A glutamate sits midway along the helix that this antibody Fv covers, a negative charge beside a largely nonpolar patch. It belongs to the target, a bacterial muconolactone isomerase domain-containing protein.

Target sequence: MHFMVINRTRPDLTAAQYQELGKLAEAFYTAPPAGIRLHSDWAAADGSGTYAILEAESLDLLEQVQTPFRPFVAMENIQVRPLSGWRK

Starting Fv: VH: QVQLVQSGAEVKKPGSSVKVSCKASGYTSTNLIISWVRQAPGQGLEYLGIIDTAEDKINYNEKFKGRVTITADKSTSTAYMELSSLRSEDTAVYYCARGFHFDPFLPTLLAVWGQGTMVTVSS VL: DVVMTQSPLSLPVTLGQPASISCRSSQSLLDSNGNTNLYWFQQRPGQSPRRLIYKVSNQSSGVPDRFSGSGSGTDFTLKISRVEAEDVGVYYCMQGLELSLTFGQGTKLEIK

The two are predicted to dock like this:
């Protein structure tokens, strides 16, 4: 299953909370969980959030992976499918 | 799961060129931040250059700017470093190392390192 | 050119004792976003370097809690609270300001 994940860091995080978020993010990117495949990620140019395209074996697995982040990041999952260029 | 796999060892003659590849696997993002660092036998780490395909930036160590060329192919998640006009002093292990843009304001550098590529320059 | 100077260059230490490595930059490593671009690496004998610390004090994934970084401006420190046998190797500081990377000379940590 393919998802667009929209991430927005919660306002007013302390320095310690930002450090914990940084550790969680680095662990995800350096050793992604089994059943998750990150295809691309983007930062909003204004710093308002990030956007990721990933594959997950199930929505339940994706939500499991996201749980440690939710104290720091508001996350929205939109199920998507790849386009093949201009529609043929 | 994320790893960098470099091309194999090379033996080169003075005056020739070498091109080392660095393929990222286990993370399929098309954006690459790849640094190239070398280490001569018994010596410290020496920076060659960096490519950031997300920001369309390349920076070279001025010592090597005329001899080093760094490129990337985002479609294969592979970076390349070519060093021309080789000398015996260029004998070293050449490493690639990858950074990430996981924080909107805080790219991090050299998080994951390749296994190294031994380049021997001898006549 | 930013020069990175490490001290000491050779560090014999007793197992279980603390160790401290200093790194000084020739200029401030603070960027316009308020981040200080100082990194620490470990190279065990015969291995590729491994990042320990990024942005002064943030531990990389999988790095034991006994490794900590501190400092500001131009003066930085890597501490190992209790040295273990696996900590033998060479430690490098690095600055990453404006993608113009510079390494320190390295500090060789040995068990005495």
């Amino acid at each position: 299953m393919h998802f667009m994940v929209i991430n927005r860091t919660r306002p007013d995080l302390t320095a310690a909370q930002y450090q914990e978020l940084g550790k969680l993010a680095e662990a995800f990117y350096t050793a992604p969980p089994a059943g998750i495949r990150l295809h691309s990620d983007w930062a909003a140019a204004d710093g308002s959030g990030t956007y990721a395209i990933l594959e997950a074996e199930s929505l339940d697995l994706l939500e499991q992976v996201q749980t440690p982040f939710r104290p720091f990041v508001a996350m929205e999952n939109i199920q998507v499918r790849p386009l093949s260029g201009w529609r043929k | 799961q994320v790893q960098l796999v470099q091309s194999g060892a090379e033996v080169k003659k003075p005056g020739s060129s070498v091109k080392v590849s660095c393929k990222a696997s286990g993370y399929t993002s098309t954006n690459l931040i790849i640094s190239w660092v070398r280490q001569a036998p018994g010596q410290g780490l020496e920076y060659l250059g960096i490519i950031d395909t997300a920001e369309d930036k390349i920076n070279y160590n001025e010592k090597f700017k005329g001899r080093v060329t760094i490129t990337a192919d985002k479609s294969t998640s592979t970076a390349y470093m070519e060093l021309s006009s080789l000398r015996s002093e260029d004998t070293a292990v050449y490493y690639c190392a990858r950074g990430f843009h996981f924080d909107p304001f805080l790219p991090t550098l050299l998080a994951v390192w390749g296994q190294g590529t031994m380049v021997t320059v001898s006549s | 050119d930013v020069v990175m100077t490490q001290s000491p260059l050779s560090l014999p230490v007793t197992l279980g004792q603390p160790a401290s490595i200093s790194c000084r930059s020739s200029q401030s490593l603070l960027d316009s976003n308020g981040n200080t671009n100082l990194y620490w690496f470990q190279q065990r004998p015969g291995q590729s370097p491994r990042r320990l610390i990024y942005k002064v004090s943030n531990q990389s994934s999988g790095v034991p809690d006994r490794f900590s970084g501190s400092g500001s401006g131009t003066d930085f420190t890597l501490k190992i609270s209790r040295v273990e046998a696996e900590d033998v190797g060479v430690y490098y500081c690095m600055q990453g300001l404006e993608l113009s990377l510079t390494f320190g000379q390295g500090t060789k940590l040995e068990i005495k």

Every structure and change in binding here is a computational prediction, with nothing measured at the bench. Numbering is sequential along each chain, and antibody residues are marked VH or VL, while unmarked residues are the target's.

At the start, that glutamate, Glu26, forms a salt bridge with VL Arg51 and lies against VL Tyr54. In CDR-H3, VH Phe100 covers Tyr29 and Thr30, and VH Phe102 covers Ala25, Glu26 and Tyr29. CDR-H1 reaches the neighboring strand at Leu38. This Fv is the first reference, and each mutant is built on, and compared with, the reference of the moment.

## Mutant 1

VH F102H + P104F leaves predicted affinity about where it was. VH His102 keeps Tyr29 but lets go of Ala25 and Glu26, while the new ring at VH 104 reaches Asn7, Thr9, Thr50 and Val73. Gain and loss may cancel, and neither mutation is kept.

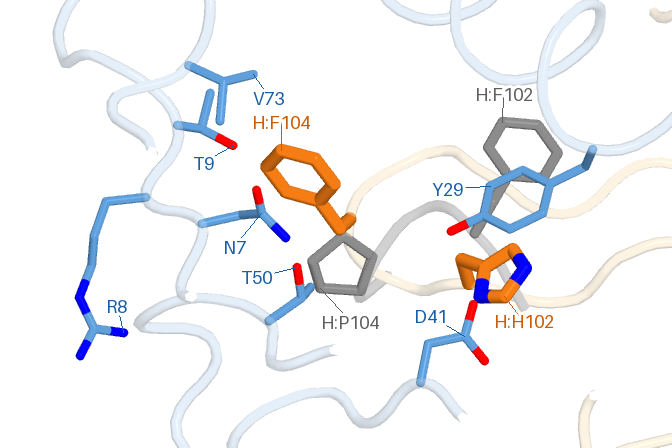
VH F102H + P104F near Tyr29, Asn7, Thr9, Thr50 and Val73, with old side chains gray, new ones orange and target residues blue. Throughout, dashed lines are the polar contacts of just the one model drawn; only those that persist from model to model count as bonds in the text.

## Mutant 2

The calculation is indifferent to VH H101K + VL Y54K. The VL framework lysine trades the tyrosine's packing against Glu26 for a salt bridge, apparently an even exchange. VH 101 has no lasting contact either way, and the reference stands.

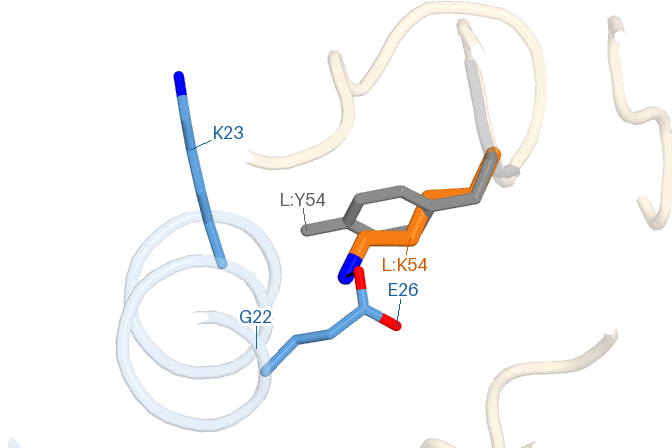
VL Y54K beside Gly22, Lys23 and Glu26, with the old binder laid onto the new pose.

## Mutant 3

Predicted affinity decreases with VH F100M + F105Y, and the pair is dropped. The mutant cannot be placed reliably, so its contacts are unknown. VH Phe105 had no stable partner, which makes the loss of the VH Phe100 ring from Tyr29 and Thr30 the likelier cause.

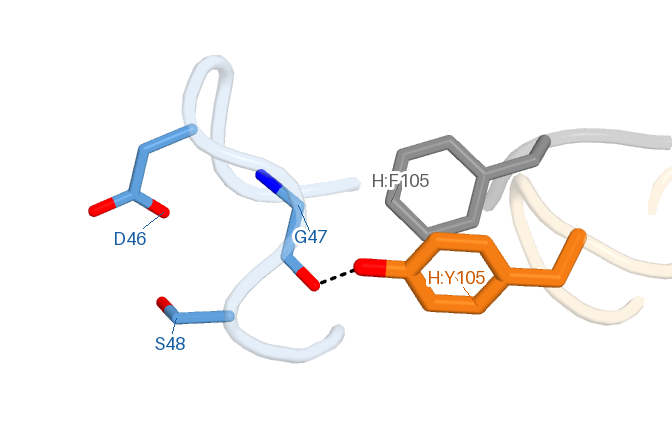
VH F105Y with Asp46, Gly47 and Ser48.

## Mutant 4

VH F102M + L106Y is favored by the calculation and becomes the reference. Methionine covers Ala25, Glu26 and Tyr29 just as phenylalanine did, and VH 106 stays clear of the target, while VH Tyr27 loosens from Tyr29. A flexible chain may fit the helix better, but the contacts do not explain the gain.

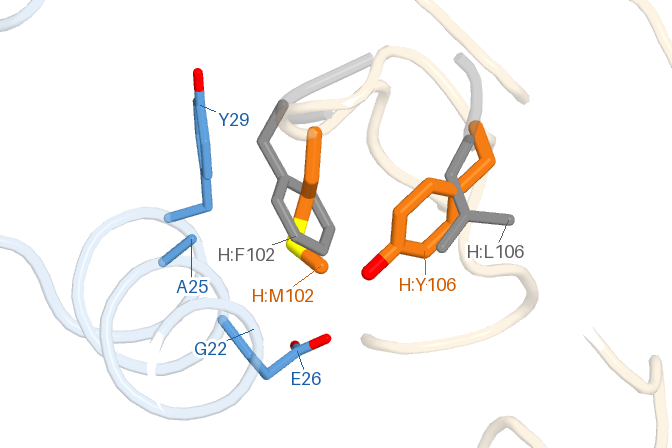
VH F102M + L106Y with Gly22, Ala25, Glu26 and Tyr29.

## Mutant 5

The calculation disfavors VH N31D + V112T, so it is set aside. In the reference, VH Asn31 grazes Asp41 and VH Val112 grazes Thr30. A new carboxylate beside Asp41 could be repelled, though there is no trustworthy model of the mutant to show it.

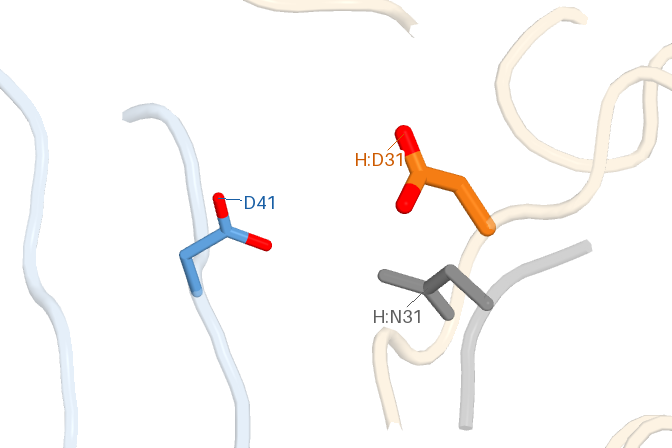
VH N31D next to Asp41.

## Mutant 6

With VH F100L + VL S61M, predicted affinity decreases sharply, and the reference stays. The binding mode becomes uncertain. Leucine removes the aromatic face from Tyr29 and Thr30, and methionine adds bulk where the VL serine just skimmed Glu26, Ala27 and Thr30. Either could be responsible.

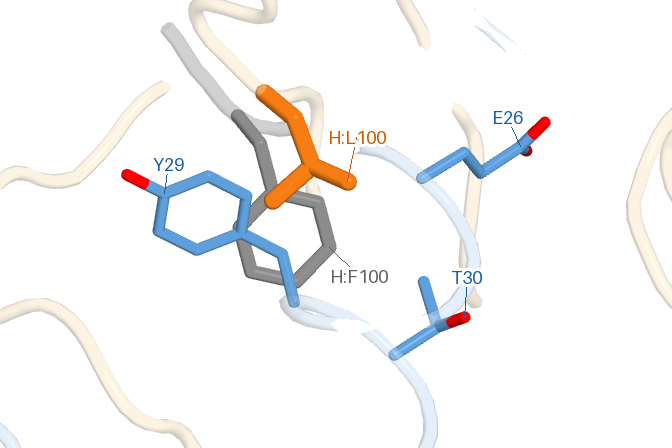
VH F100L with Glu26, Tyr29 and Thr30.

## Mutant 7

VL S57H makes no appreciable difference to predicted affinity and is not retained. Serine and histidine both merely brush Gln19, as one would expect of a CDR-L2 position on the rim of the interface.

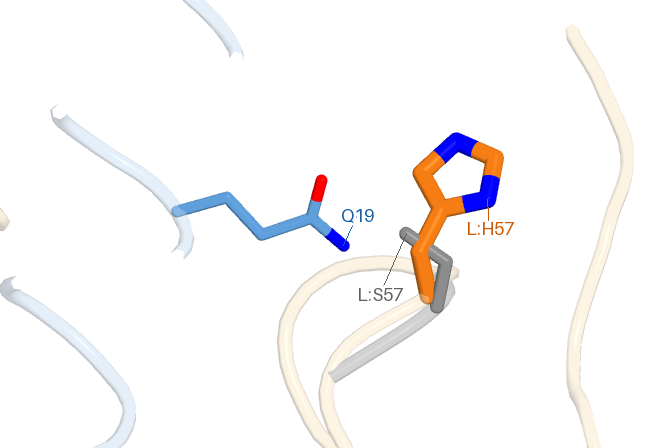
VL S57H beside Gln19.

## Mutant 8

VH T28I + H101Y is disfavored by the calculation and discarded. VH Thr28 and VH His101 were only in light contact with Leu38 and Tyr29, respectively. Larger side chains might crowd those spots, but the mutant's placement is too uncertain to say.

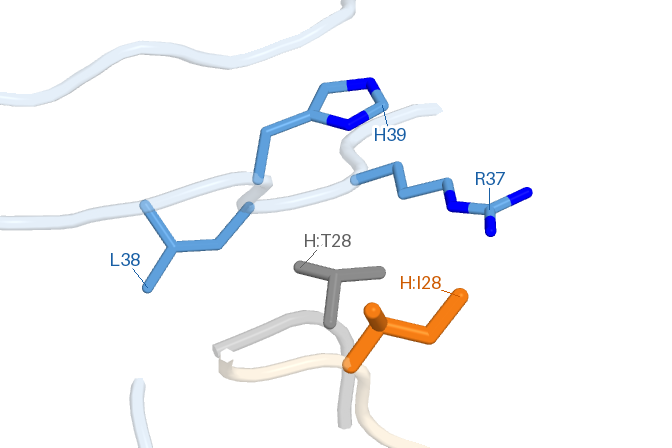
VH T28I alongside Arg37, Leu38 and His39.

## Mutant 9

Predicted affinity decreases with VL S61G alone, so the serine stays. Its glancing contacts with Glu26, Ala27 and Thr30 hardly account for that, and the mutant has no dependable pose. Glycine may loosen the end of CDR-L2.

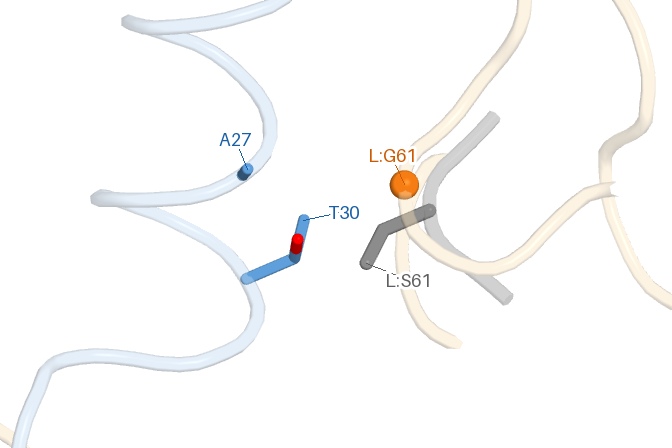
VL S61G near Ala27 and Thr30.

## Mutant 10

VH M102I + F105G is neither favored nor disfavored by the calculation, and the reference is unchanged. Isoleucine holds Ala25 and Glu26 but not Tyr29, while VL Ser61 settles against Ala27. VH 105 has no steady contact with or without its ring, which suggests that the ring is dispensable.

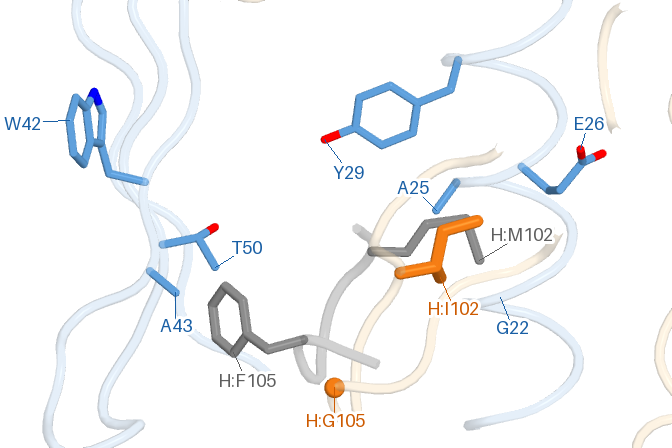
VH M102I + F105G with Ala25, Glu26, Tyr29, Trp42 and Ala43.

## Mutant 11

Predicted affinity increases with VH Y27A, which is carried forward. The tyrosine had only a marginal contact with Tyr29, whereas alanine tucks against Pro32 and Arg37. CDR-H3 gains too, with VH Asp103 meeting Ala43 and VH Phe105 meeting Leu21 and Gly22. Removing bulk from CDR-H1 seems to let the Fv seat more closely.

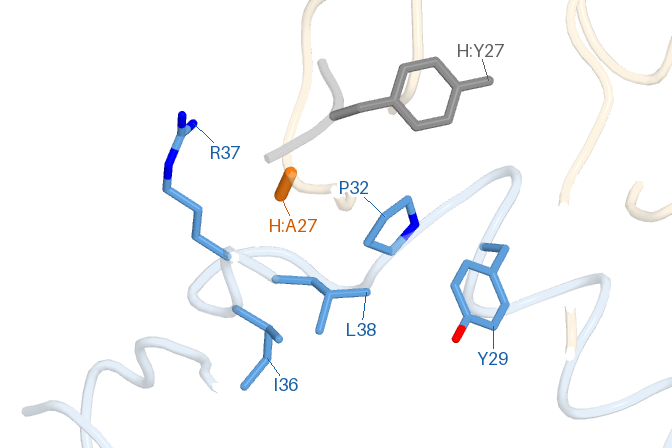
VH Y27A among Tyr29, Pro32, Arg37 and Leu38.

## Mutant 12

The calculation strongly disfavors VH A27E + F100D, and both are dropped. No convincing complex emerges. Aspartate would put a charge where the ring lay on Tyr29 and Thr30, close to Glu26, and glutamate may be too large for the alanine's niche, despite the nearby Arg37.

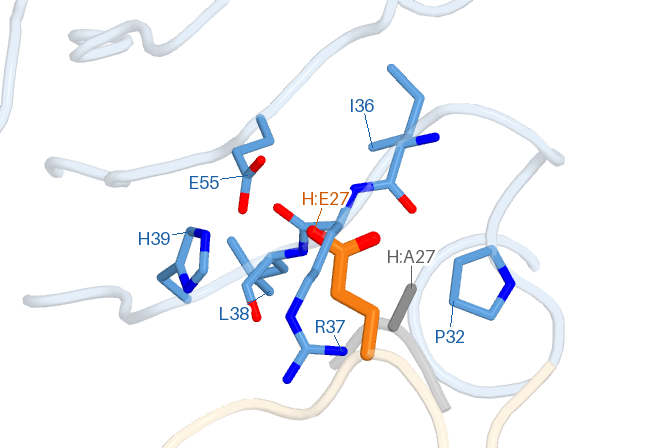
VH A27E laid onto the earlier design's pose, with Pro32, Arg37, His39 and Glu55.

## Mutant 13

VH M102L + D103F brings a large increase in predicted affinity and is the new reference. Leucine preserves the contacts with Ala25, Glu26 and Tyr29. Where VH Asp103 lay against Ala43 and Thr50, phenylalanine rests on Tyr18, Leu21 and Gly22, taking over from VH Phe105, which shifts toward Gly47. VH Pro104 now meets Gly47 and Thr50.

A glycine in a helix leaves a shallow hollow, and with nonpolar neighbors it suits an aromatic ring. That points to VH Phe103, although the two mutations are not tested separately.

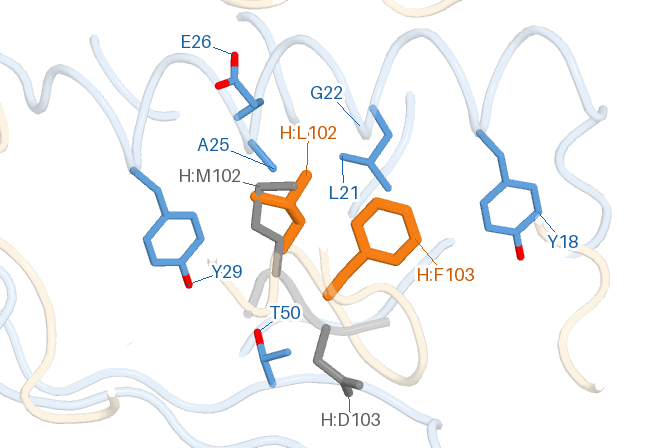
VH M102L + D103F with Tyr18, Leu21, Gly22, Ala25, Glu26 and Tyr29.

## Mutant 14

VH A27Y + T108S is heavily disfavored by the calculation and goes no further. The restored tyrosine contacts Tyr29 and Leu38 instead of Pro32, and VH Ser108 gains a hydrogen bond to Glu26. However, VH Phe103 loses Leu21, and VH Pro104 loses Gly47 and Thr50. Read with mutant 11, this suggests that bulk at VH 27 disturbs the seating of CDR-H3.

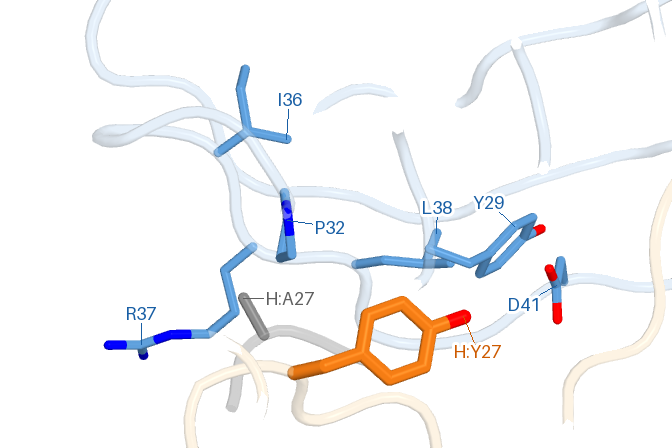
VH A27Y among Tyr29, Pro32, Arg37 and Leu38.

## Mutant 15

The calculation favors VH F105G + P107I, and both join the reference. Glycine gives up the ring's contacts with Asp46 and Gly47, and VH 107 has no stable partner before or after. The benefit is presumably indirect, through the shape of the loop, since VH Thr108 now hydrogen-bonds to Glu26. VL Ser61 loses its backbone hydrogen bond with that residue.

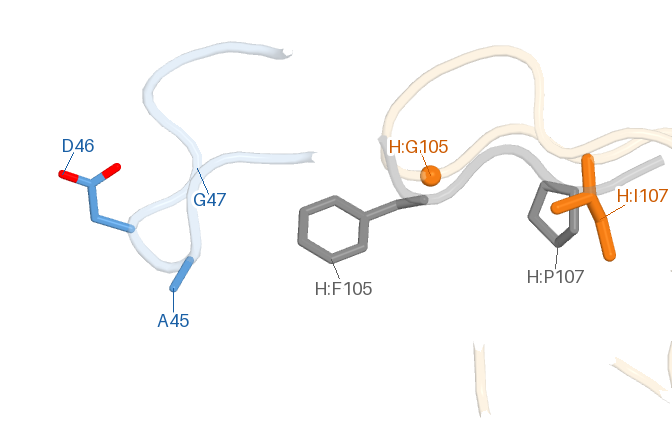
VH F105G + P107I with Ala45, Asp46 and Gly47.

## Mutant 16

VH S29M + Y106R decreases predicted affinity and is not kept. VH Ser29 lay against Leu38 and hydrogen-bonded to Asp41; methionine has no hydroxyl and only skims Leu38 and His39. Arginine loosens the tyrosine's contact with Gly22. The hydrogen bonds from VH Asn31 to Asp41 and from VH Thr108 to Glu26 also go, so both loops may share the cost.

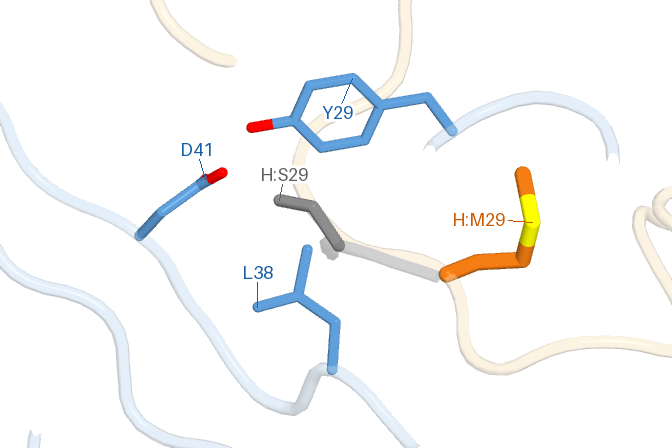
VH S29M with Tyr29, Leu38 and Asp41.

## Mutant 17

For VH F103M + Y106A, predicted affinity decreases, and the reference holds. The phenylalanine spanned Tyr18, Leu21, Gly22 and Ala25, but methionine keeps only Leu21. Alanine cannot reach Gly22, and VH Thr108 loses its hydrogen bond to Glu26. This stretch of helix appears to prefer broad rings.

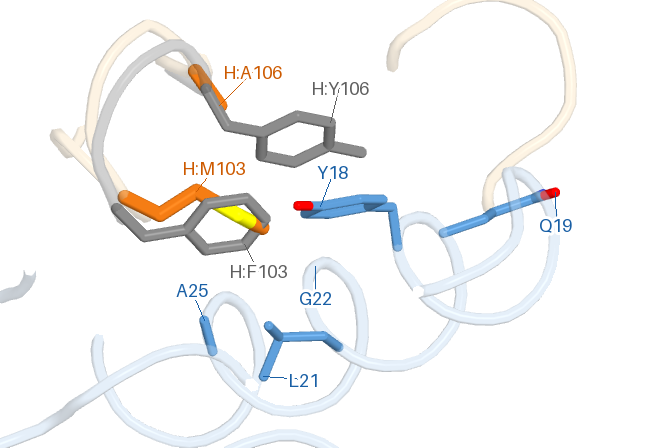
VH F103M + Y106A with Tyr18, Leu21, Gly22 and Ala25.

## Mutant 18

VH P104L + VL Y54D is strongly disfavored by the calculation and is dropped. Leucine touches Gly47 in place of the proline's Thr50, the VL aspartate loses contact with Glu26, and VH Asn31 loses a hydrogen bond to Asp41. Since lysine was tolerated at VL 54, repulsion from Glu26 is a plausible cause, though the proline's loss may contribute.

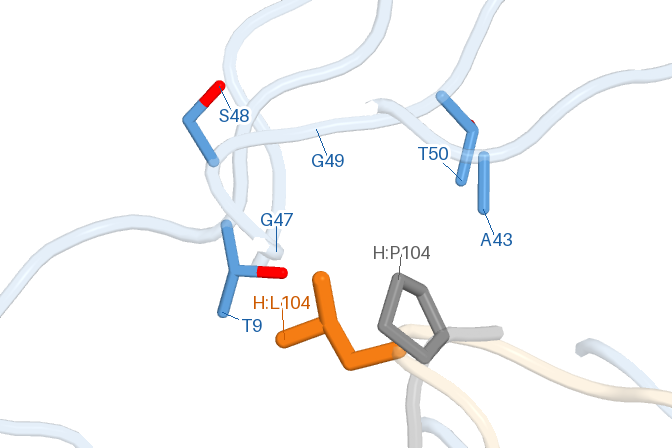
VH P104L near Thr9, Ala43, Gly47 and Thr50.

## The resulting Fv

The best design is mutant 15, with predicted affinity far above that of the starting Fv and a confidently modelled interface. It carries VH Y27A + F102L + D103F + F105G + L106Y + P107I, and VL is unchanged.

Final Fv: VH: QVQLVQSGAEVKKPGSSVKVSCKASGATSTNLIISWVRQAPGQGLEYLGIIDTAEDKINYNEKFKGRVTITADKSTSTAYMELSSLRSEDTAVYYCARGFHLFPGYITLLAVWGQGTMVTVSS VL: DVVMTQSPLSLPVTLGQPASISCRSSQSLLDSNGNTNLYWFQQRPGQSPRRLIYKVSNQSSGVPDRFSGSGSGTDFTLKISRVEAEDVGVYYCMQGLELSLTFGQGTKLEIK

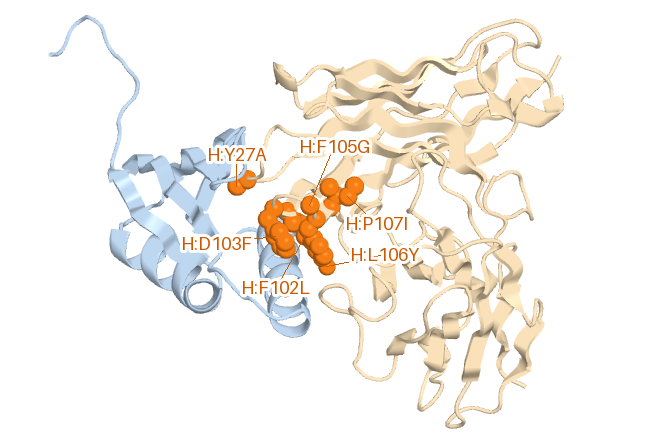
The whole final complex, with the target pale blue, the binder pale orange and side chains that differ from the start as orange spheres.

## What the target wants

The predictions favor a nonpolar CDR-H3 laid along the helix from Tyr18 to Thr30. That means an aromatic ring at VH 103 over Leu21 and Gly22, with VH Tyr106 alongside, an aliphatic chain such as leucine or methionine at VH 102, and phenylalanine at VH 100 against Tyr29 and Thr30. Every mutant lacking VH Phe100 is disfavored, though each carries a second mutation. VH 105 can do without a side chain.

Around this core, the models favor polar partners for the target's acids. Glu26 takes a salt bridge from VL Arg51, a hydrogen bond from VH Thr108 and packing from VL Tyr54, while Asp41 takes hydrogen bonds from the small, neutral VH Ser29 and VH Asn31. Single mutations give the clearest evidence: alanine is preferred to tyrosine at VH 27, and serine to glycine at VL 61. The predictions argue against bulk at VH 27 or VH 29, against stripping the rings from the helix, and against new carboxylates near Glu26 or Asp41.